The binder, a nanobody, covered a surface of loops and strands on an integral membrane protein from Roseobacteraceae. This patch offered a tryptophan, a proline–glycine turn flanked by glutamates, several arginines, and a nonpolar stretch of isoleucine, alanine and proline. All structures and binding outcomes described here were computed, and none was measured.

Target sequence: MHRFFWLMLCLLMASGAHEAAAQNNNFAVYFKNECWRRIQTAIHVRDMSGNWVTKGWYILEPGEQAFVATTTNRIFYTYGESIAPINERINWAGTDRHYYIRGSSNTYGFRTRRMDMSNWGTWTERFTCN

Starting binder sequence: EVQLLESGGGLVQPGGSLRLSCAASGFTISNATMYWVRQAPGKGPEWVSTISEQTDKTYYADSVKGRFTISRDNSKNTLYLQMNSLRAEDTAVYYCAKPPDRNDLDRPDYRGQGTLVTVSS

Backbone model:
């Protein structure tokens, strides 16, 4: 009948928990590599101060998961690529939004993501390849 | 040079068990992220399981979680995949693999020749 979901309470995602302990009104975003290759990833996200920031690179081994951001905005943008020779490289990219990633001389094309969930909590963005 | 040699595949009935081995040489297995990939006939590669160099954390694909266990024996420099409760859809060639060093982004992942697992009644 009610949404006492254990997930929402828990965690607090370690790093940000104590400022919002009473309400925990945020989304904790994780990246998970479900590809069989090592990947490098970036996120463009509205931080808890209301600023849009680009964060990266997050390097993930096959199967690995990592916390990447806390936000109150359901919209964020992602970029990823497999770490592989160029003709074997897999990209998780978009065409309409371009942002610099730390250490890059050119922008990367980010794809739009929307957290389709009923309440605050944890969102896992999965990077899959066949 | 890095070499990986898989063994332990074979024919098994549904519900059965197999243990795959991956003998490694040219590097110390405890210092590397290692993973298993499988490829069913006519399909692309599918990630199965990973053991991380940094934390010894283990990760599993949803399709094998609770049935498969990845481990390594550092004294034998060998990676294992214990497969229990096998199903027909687990039929594939299984490869152990090691990603390239971080400074060598253009090199393909290392993998062995593979070992065939057939799950059939």
């Amino acid at each position: 009948m009610h949404r006492f979901f254990w997930l929402m309470l828990c965690l607090l995602m370690a790093s940000g928990a104590h400022e919002a302990a009473a309400q925990n009104n945020n989304f904790a975003v994780y990246f998970k590599n479900e590809c069989w290759r090592r990947i490098q990833t970036a996120i463009h996200v509205r931080d808890m101060s209301g600023n849009w920031v680009t964060k990266g690179w997050y390097i993930l081994e096959p199967g690995e998961q990592a916390f990447v951001a806390t936000t109150t905005n359901r919209i964020f943008y992602t970029y990823g690529e497999s770490i592989a020779p160029i003709n074997e490289r897999i990209n998780w990219a978009g065409t309409d939004r371009h942002y610099y990633i730390r250490g890059s001389s050119n922008t990367y094309g980010f794809r739009t993501r929307r957290m389709d969930m009923s309440n605050w909590g944890t969102w896992t963005e999965r990077f899959t390849c066949n | 040079e890095v070499q990986l040699l898989e063994s332990g595949g074979g024919l098994v009935q549904p519900g059965g068990s197999l243990r795959l081995s991956c003998a490694a040489s040219g590097f110390t297995i405890s210092n590397a992220t290692m993973y298993w990939v499988r490829q069913a006939p006519g399909k692309g590669p599918e990630w199965v399981s990973t053991i991380s160099e940094q934390t010894d954390k283990t990760y599993y694909a949803d399709s094998v979680k609770g049935r498969f266990t990845i481990s390594r024996d550092n004294s034998k420099n060998t990676l294992y995949l214990q497969m229990n409760s096998l199903r027909a859809e687990d039929t594939a060639v299984y490869y152990c693999a090691k990603p390239p060093d971080r400074n060598d982004l253009d090199r393909p992942d290392y993998r062995g020749q593979g070992t065939l697992v057939t799950v059939s009644s």

Residues are numbered sequentially along each chain, without an antibody numbering scheme. At the start, binder framework residues Val37, Pro45 and Trp47 gathered around target Trp36. Binder Thr33 and Tyr35 in CDR1, with Thr50 and Tyr59 in CDR2, covered the target turn from Glu61 to Glu64, while CDR3 reached target Arg38, Ile83, Pro85 and Arg89. A script chose the swaps, and each variant was made from, and compared with, the best binder so far, termed the baseline.

The first variant changed Pro99 to Gln in CDR3, where the proline had only grazed target Arg38 and Glu61. The Gln99 form was predicted to grip the target less tightly. It could not be placed on the target with confidence, so its contacts were unknown. Because proline restricts the backbone, its role may have been to shape the loop.

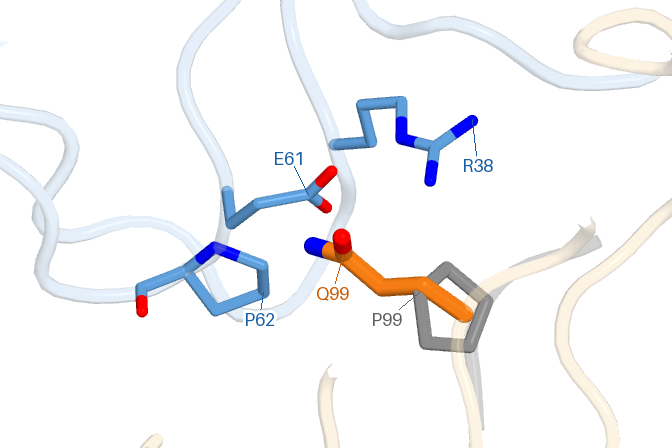
Pro99 to Gln, overlaid on the earlier pose near target Arg38, Glu61 and Pro62, with the old side chain gray, the new one orange and target residues blue. These views use one predicted model apiece and draw its polar contacts as dashes; the text follows the consensus of the predictions, so the two can differ.

Three CDR2 swaps came together: Thr50 to Tyr, Ser52 to Lys and Gln54 to Lys. Thr50 had rested against target Pro62 and hydrogen-bonded to its backbone, whereas the other two had no stable partner. This variant probably bound less strongly, according to the model. No reliable pose emerged. Crowding by the tyrosine was plausible, although this variant alone could not separate the swaps.

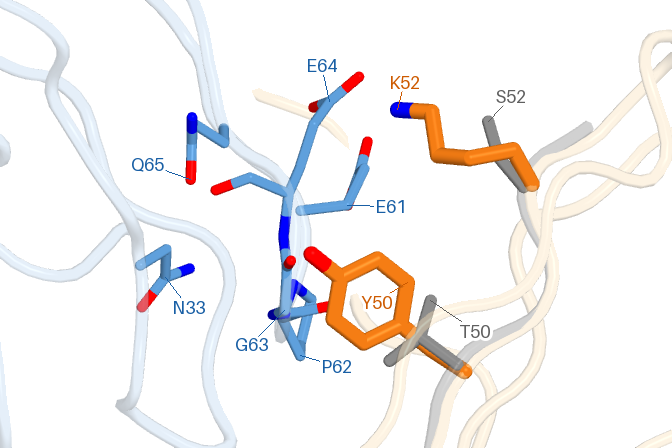
Thr50 to Tyr and Ser52 to Lys, overlaid on the earlier pose beside target Glu61 through Gln65.

Pro99 to Asp again replaced the CDR3 proline lying at the edge of target Arg38 and Glu61. The swap weakened predicted affinity, and the binding geometry was left uncertain. An acid might have paired with the arginine, but the setback with both a neutral and a charged replacement suggested that loss of the proline ring mattered more.

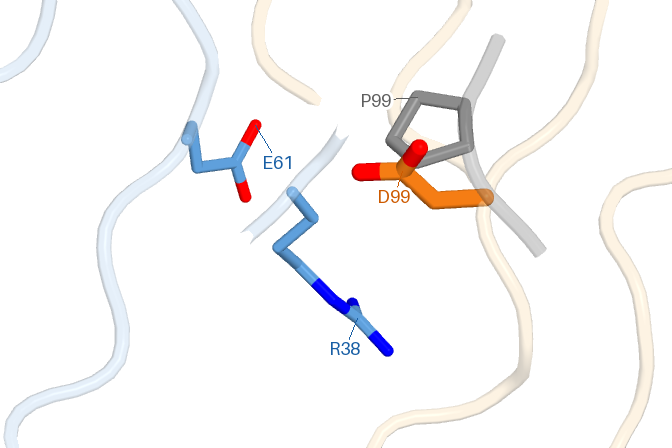
Pro99 to Asp, with target Arg38 and Glu61.

Pro99 to Trp was combined with Arg102 to Asp and Arg107 to Val. These CDR3 residues had made only glancing contacts: Pro99 with target Arg38 and Glu61, Arg102 with target Arg38, and Arg107 with target Pro85. When the set was tried, modelled binding dropped. No dependable complex was obtained. The result fitted a need for Pro99, though either arginine swap could have contributed.

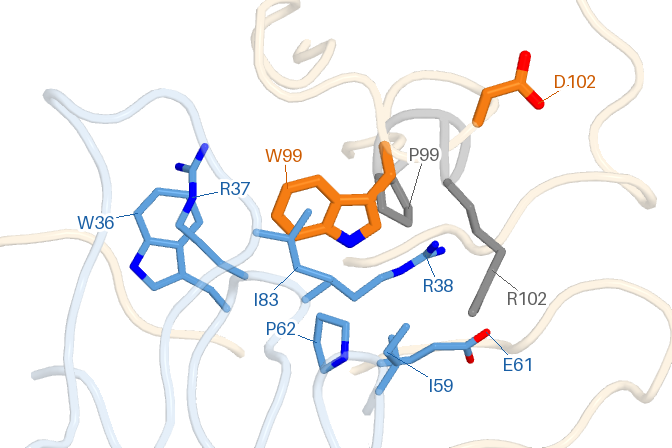
Pro99 to Trp and Arg102 to Asp, among target residues including Trp36, Arg38 and Glu61.

Another CDR3 variant carried Asp101 to Gly, Arg102 to Gln and Asp106 to Thr. The first two residues had brushed target Arg38, and Asp106 had formed a salt bridge with target Arg89. With these swaps in, the binder was predicted to bind much like the baseline. Gly101 and Gln102 still brushed target Arg38, while Thr106 gave up the bridge and lay lightly against target Pro85. A like-charge pairing of binder Asp62 with target Glu34 also disappeared, so the bridge was perhaps dispensable, or its loss offset. The swaps were not kept.

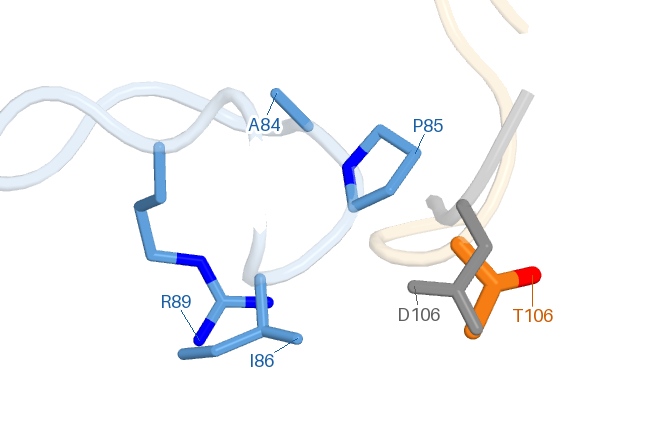
Asp106 to Thr, with target Ala84, Pro85, Ile86 and Arg89.

Leu105 to Phe enlarged a CDR3 side chain that had leaned on target Ile83. The Phe105 form was computed to grip the target about as tightly and was not retained. The ring met the same isoleucine and found no further partner, which probably explained why the extra bulk added little.

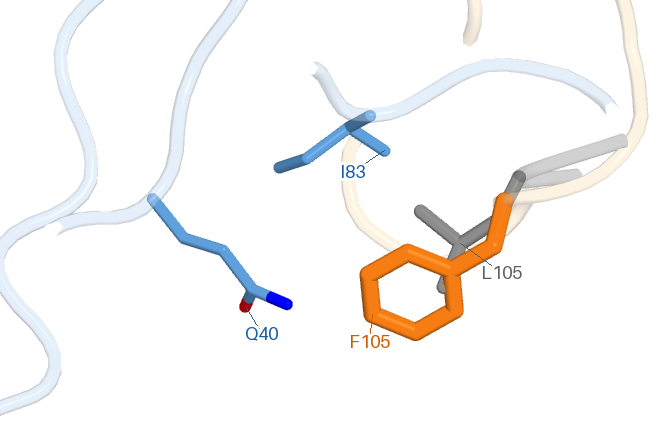
Leu105 to Phe near target Gln40 and Ile83, with the old binder overlaid on the new pose.

Thr50 to Tyr was then made alone, removing the CDR2 threonine that had touched target Pro62 and bonded to its backbone. The variant was expected to bind less strongly, and its position on the target was unresolved. A short hydroxyl side chain can reach a backbone at close quarters, where a tyrosine ring probably had too little room.

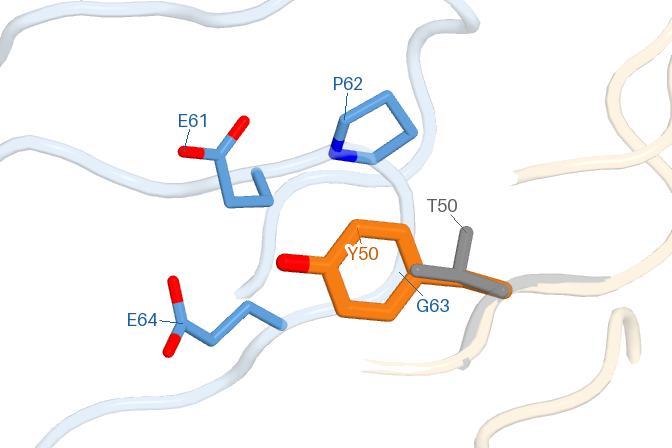
Thr50 to Tyr, overlaid on the earlier pose beside target Glu61, Pro62, Gly63 and Glu64.

Thr33 to Gly and Tyr35 to Lys in CDR1 were joined by Asp109 to Phe in CDR3. Thr33 had contacted target Glu61, and Asp109 had skimmed target Trp36 and Arg37. Tyr35 had nestled against target Trp36 and Pro62, hydrogen-bonding to the tryptophan's backbone. Together the swaps lowered predicted affinity. No trustworthy pose was found. Loss of the well-connected tyrosine was a reasonable suspect, but it was not isolated.

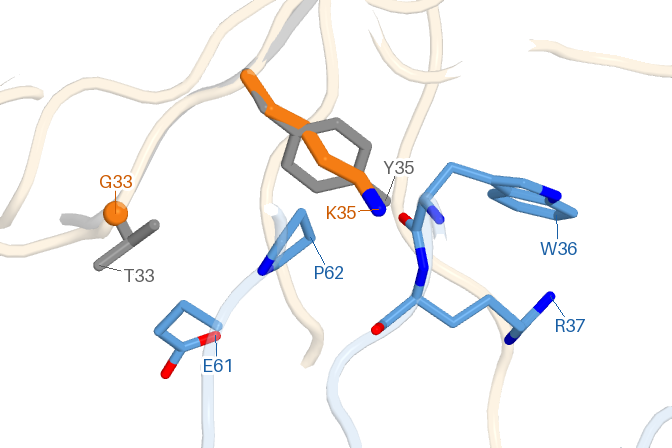
Tyr35 to Lys and Thr33 to Gly, overlaid on the earlier pose near target Trp36, Arg37, Glu61 and Pro62.

Tyr35 to Arg, Ser52 to Thr and Leu105 to Phe altered one residue in each CDR. Tyr35 had engaged target Trp36 and Pro62, Leu105 had met target Ile83, and Ser52 had lacked a consistent contact. Binding fell, per the model, and the new contacts could not be assigned. Since Phe105 alone had been neutral and the change at position 52 was modest, replacing the aromatic ring with a flexible cation seemed the likeliest cause.

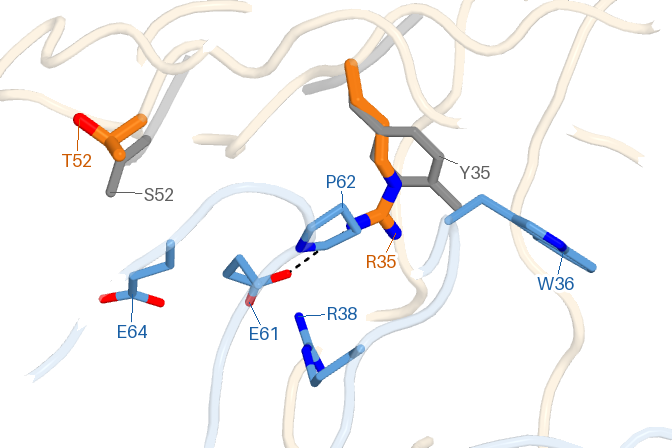
Tyr35 to Arg and Ser52 to Thr, with target Trp36, Arg38, Glu61, Pro62 and Glu64.

Leu105 to Val shortened the CDR3 residue that sat against target Ile83. The binder ended up about level with the baseline in predicted binding. Valine only skimmed target Arg38 and Ile83, while binder Arg102 gained a salt bridge to target Glu61, possibly compensating for the looser packing. The starting design remained the baseline.

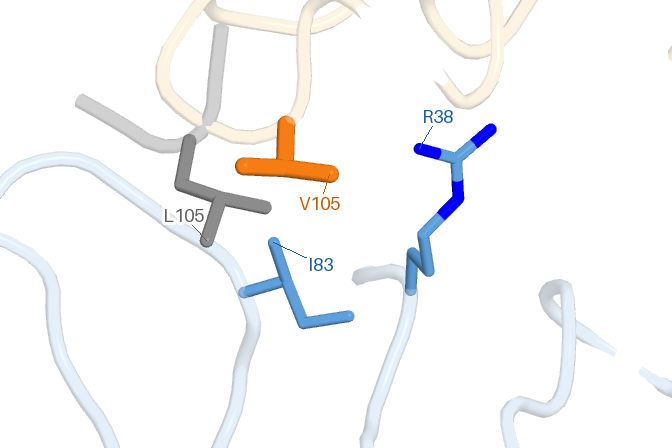
Leu105 to Val, with target Arg38 and Ile83.

Ser52 to Lys, made alone, lengthened a CDR2 residue that had no lasting contact with the target. The Lys52 form was predicted to grip the target more tightly. The lysine lay along target Glu64 and formed a salt bridge with it, apparently supplying the reach and charge that serine lacked. Its benefit had probably been masked by Tyr50 in the earlier triple swap. This variant became the baseline.

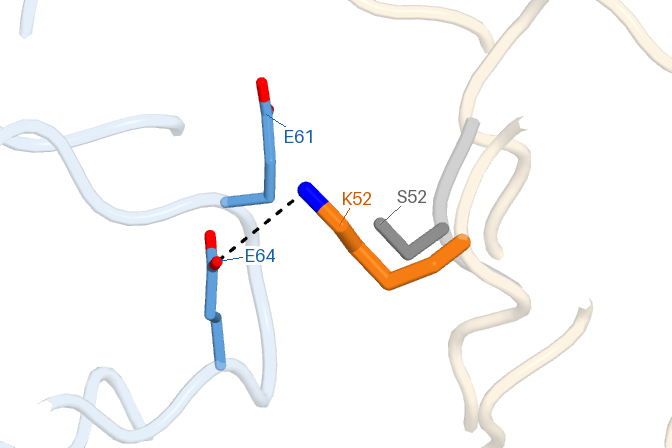
Ser52 to Lys, with target Glu61 and Glu64.

Arg102 to Tyr replaced a CDR3 arginine that, in the new baseline, rested on target Ile59. By the model's estimate, the variant probably bound about as strongly. Tyrosine kept that contact, added packing against target Arg38 and hydrogen-bonded to target Glu61. These additions did not explain the unchanged outcome, and the swap was not carried forward.

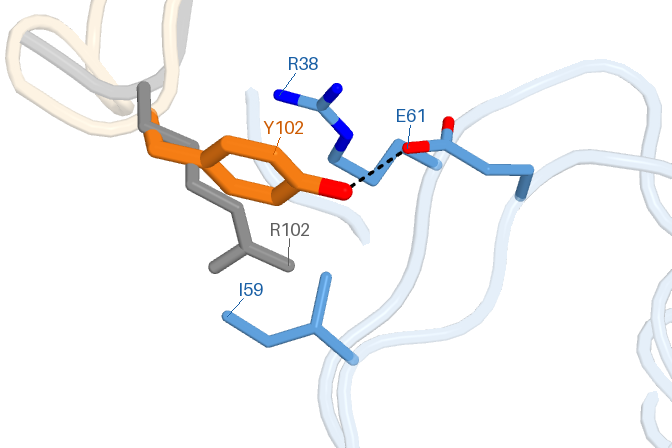
Arg102 to Tyr, with target Arg38, Ile59 and Glu61.

Arg107 to Gly removed a CDR3 side chain that had scarcely reached target Pro85. The swap greatly improved predicted affinity. Glycine itself made only faint contact with target Ile83, Ala84 and Pro85. Elsewhere, binder Tyr35 gained packing against target Trp36 and binder Lys52 against target Glu61, although binder Leu105 loosened from target Ile83 and binder Glu53 approached the like-charged target Glu61. These mixed changes did not readily explain so large a gain. Glycine may have let the loop settle, or relieved bulk and positive charge near the target's arginines. Gly107 joined Lys52 in the baseline.

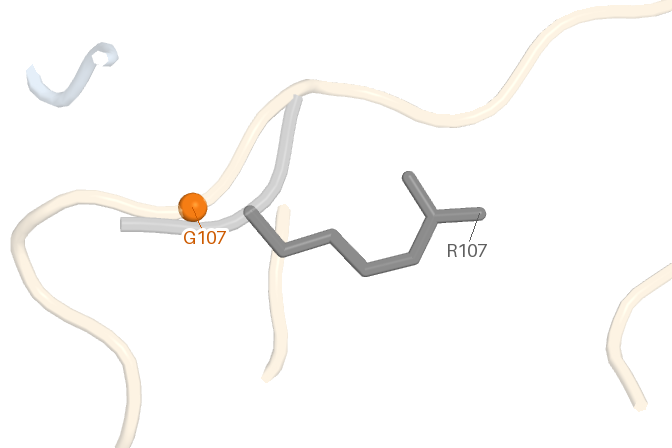
Arg107 to Gly, with no target residue near enough to be drawn.

Tyr35 to Phe in CDR1 accompanied Pro99 to Trp and Asp106 to Ile in CDR3. Tyr35 had bonded to the backbone of target Trp36 and lain against both it and target Pro62. Pro99 by now pressed on target Arg38, and Asp106 paired with target Arg89. With this combination, modelled binding dropped steeply. The pose shifted: Phe35 met target Glu61 and Pro62, Trp99 met target Trp36 and Pro62, and Ile106 just reached target Ile83. Binder Lys52 also lost its packing against both target glutamates. The bulky tryptophan may have displaced the binder just as two polar anchors were removed.

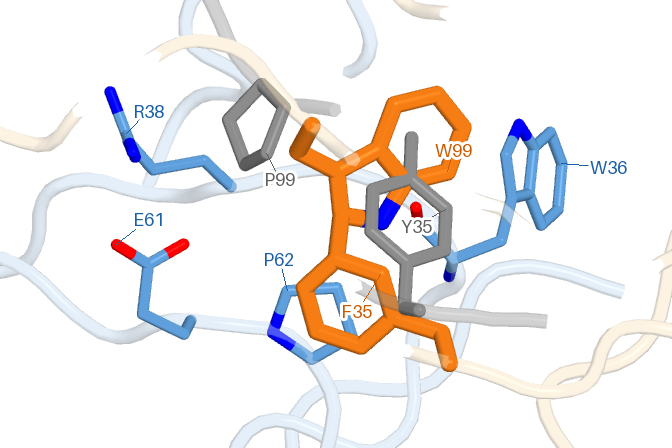
Pro99 to Trp and Tyr35 to Phe, with target Trp36, Arg38, Glu61 and Pro62.

Arg102 to Tyr was repeated on the Gly107 baseline. Here the CDR3 arginine formed a salt bridge with target Glu61 and lay against target Arg38, despite their shared charge. With tyrosine swapped in, the design ended up a weaker binder in the prediction. Tyr102 held no persistent contact, and the easing of the like-charge approach between binder Glu53 and target Glu61 evidently did not compensate. A previously neutral swap had probably become costly because the arginine now had a charged partner.

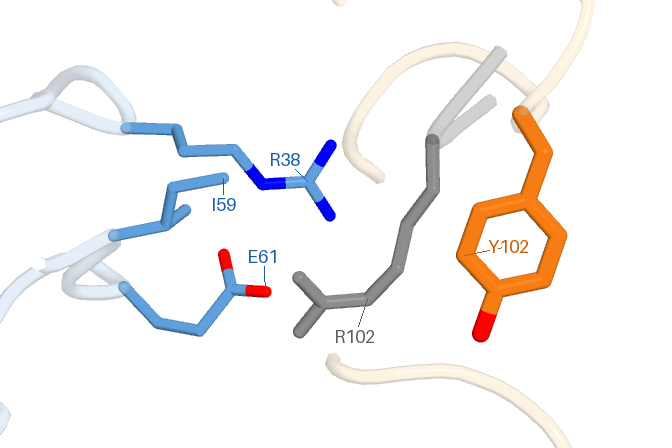
Arg102 to Tyr, shown beside target Arg38, Ile59 and Glu61.

Thr33 to Ser in CDR1 was made with Asn103 to Gly and Leu105 to Arg in CDR3. Thr33 had abutted target Glu61, Asn103 had no regular partner, and Leu105 now only grazed target Ile83 and Ala84. This form was computed to grip the target more tightly. Ser33 kept its contact with target Glu61 and added a hydrogen bond, while Arg105 bonded to target Gln40 and stretched across both it and target Ile83. Binder Tyr35 transferred its hydrogen bond and part of its packing from target Trp36 to target Glu61. The new polar contacts plausibly helped, though no single swap could be credited. All three entered the baseline.

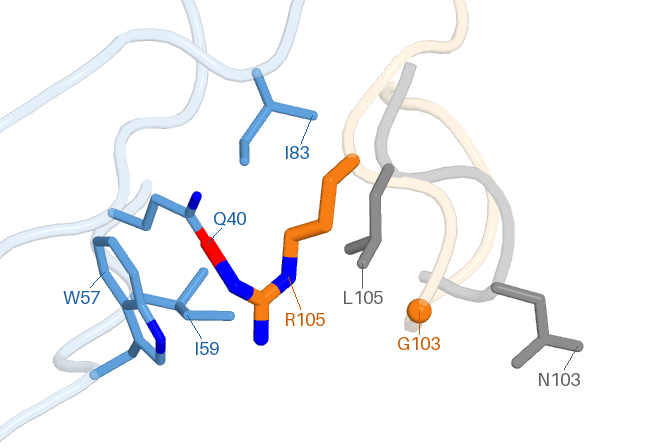
Leu105 to Arg and Asn103 to Gly, with target Gln40, Trp57, Ile59 and Ile83.

Thr50 to Ile in CDR2 was combined with Arg105 to His and Gly107 to Arg in CDR3. Thr50 had bonded to the backbone of target Pro62, Arg105 had engaged target Gln40 and Ile83, and Gly107 had skirted target Ile83 through Pro85. The swaps sharply weakened predicted affinity, leaving no credible pose. Isoleucine lacks threonine's hydroxyl, histidine is shorter than arginine, and restoring Arg107 reversed a large gain, so each may have contributed.

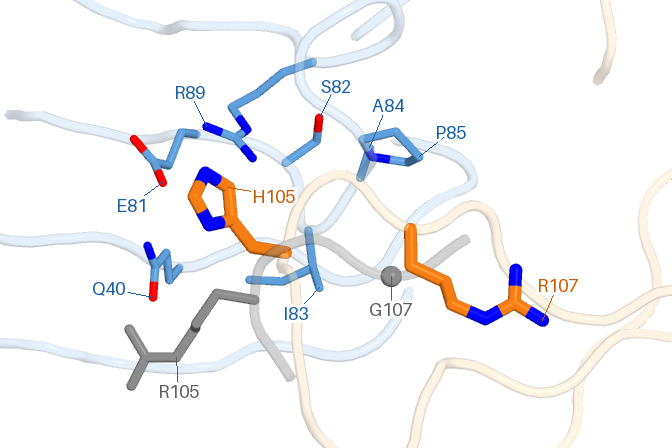
Arg105 to His and Gly107 to Arg, overlaid on the earlier pose near target residues including Gln40, Ile83, Pro85 and Arg89.

Arg105 to Glu reversed the charge of the CDR3 residue that had hydrogen-bonded to target Gln40 and lain across it and target Ile83. The Glu105 variant probably bound less strongly, as modelled. Glutamate still touched target Ile83 but lost target Gln40, suggesting that arginine's length and hydrogen-bond donors were useful in this baseline.

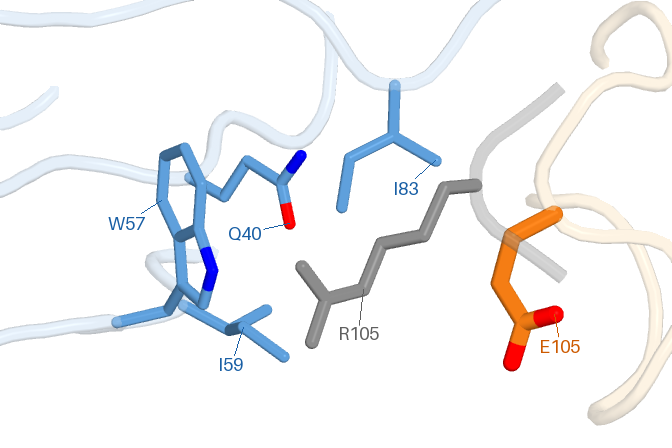
Arg105 to Glu, with target Gln40, Trp57, Ile59 and Ile83.

The best design overall carried Thr33 to Ser, Ser52 to Lys, Asn103 to Gly, Leu105 to Arg and Arg107 to Gly. It was predicted to bind far better than the starting design, and its interface was modelled with confidence.

Final binder sequence: EVQLLESGGGLVQPGGSLRLSCAASGFTISNASMYWVRQAPGKGPEWVSTIKEQTDKTYYADSVKGRFTISRDNSKNTLYLQMNSLRAEDTAVYYCAKPPDRGDRDGPDYRGQGTLVTVSS

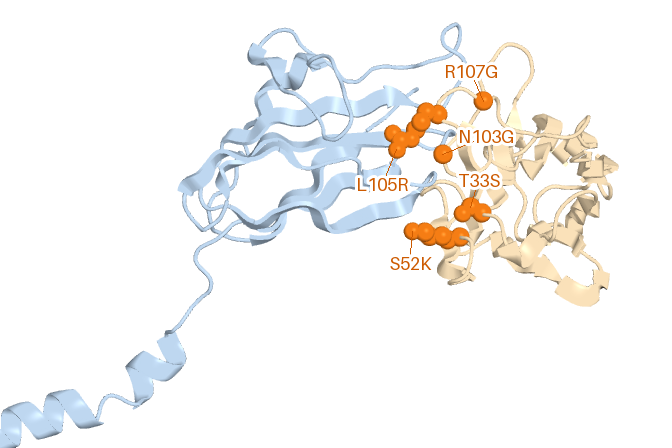
The whole final complex, with the target pale blue, the binder pale orange and side chains that differ from the start as orange spheres.

The predictions favored a binder that covered target Trp36 and the neighboring turn with nonpolar and aromatic residues, namely Pro45, Trp47, Tyr35 and Tyr59, and that reached the backbone of target Pro62 with the small hydroxyl side chain of Thr50. The turn's acids suited donors and cations: binder Ser33, Tyr35 and Arg102 for target Glu61, and binder Lys52 for target Glu64. In CDR3, the predictions favored proline at 99, glycine at 107 and a long donor at 105 able to span target Gln40 and Ile83. Binder Pro100 and Pro108 kept their contacts with target Arg38 and Pro85, respectively, while the bridge from binder Asp106 to target Arg89 persisted without being shown to be essential.

The predictions disfavored replacing binder Pro99, placing a bulky ring at 50 or an acid at 105, keeping arginine at 107, and exchanging Arg102 for tyrosine once it had paired with target Glu61. Every variant lacking binder Tyr35 also fared worse, although always alongside other swaps, so retaining that tyrosine was the better-supported choice.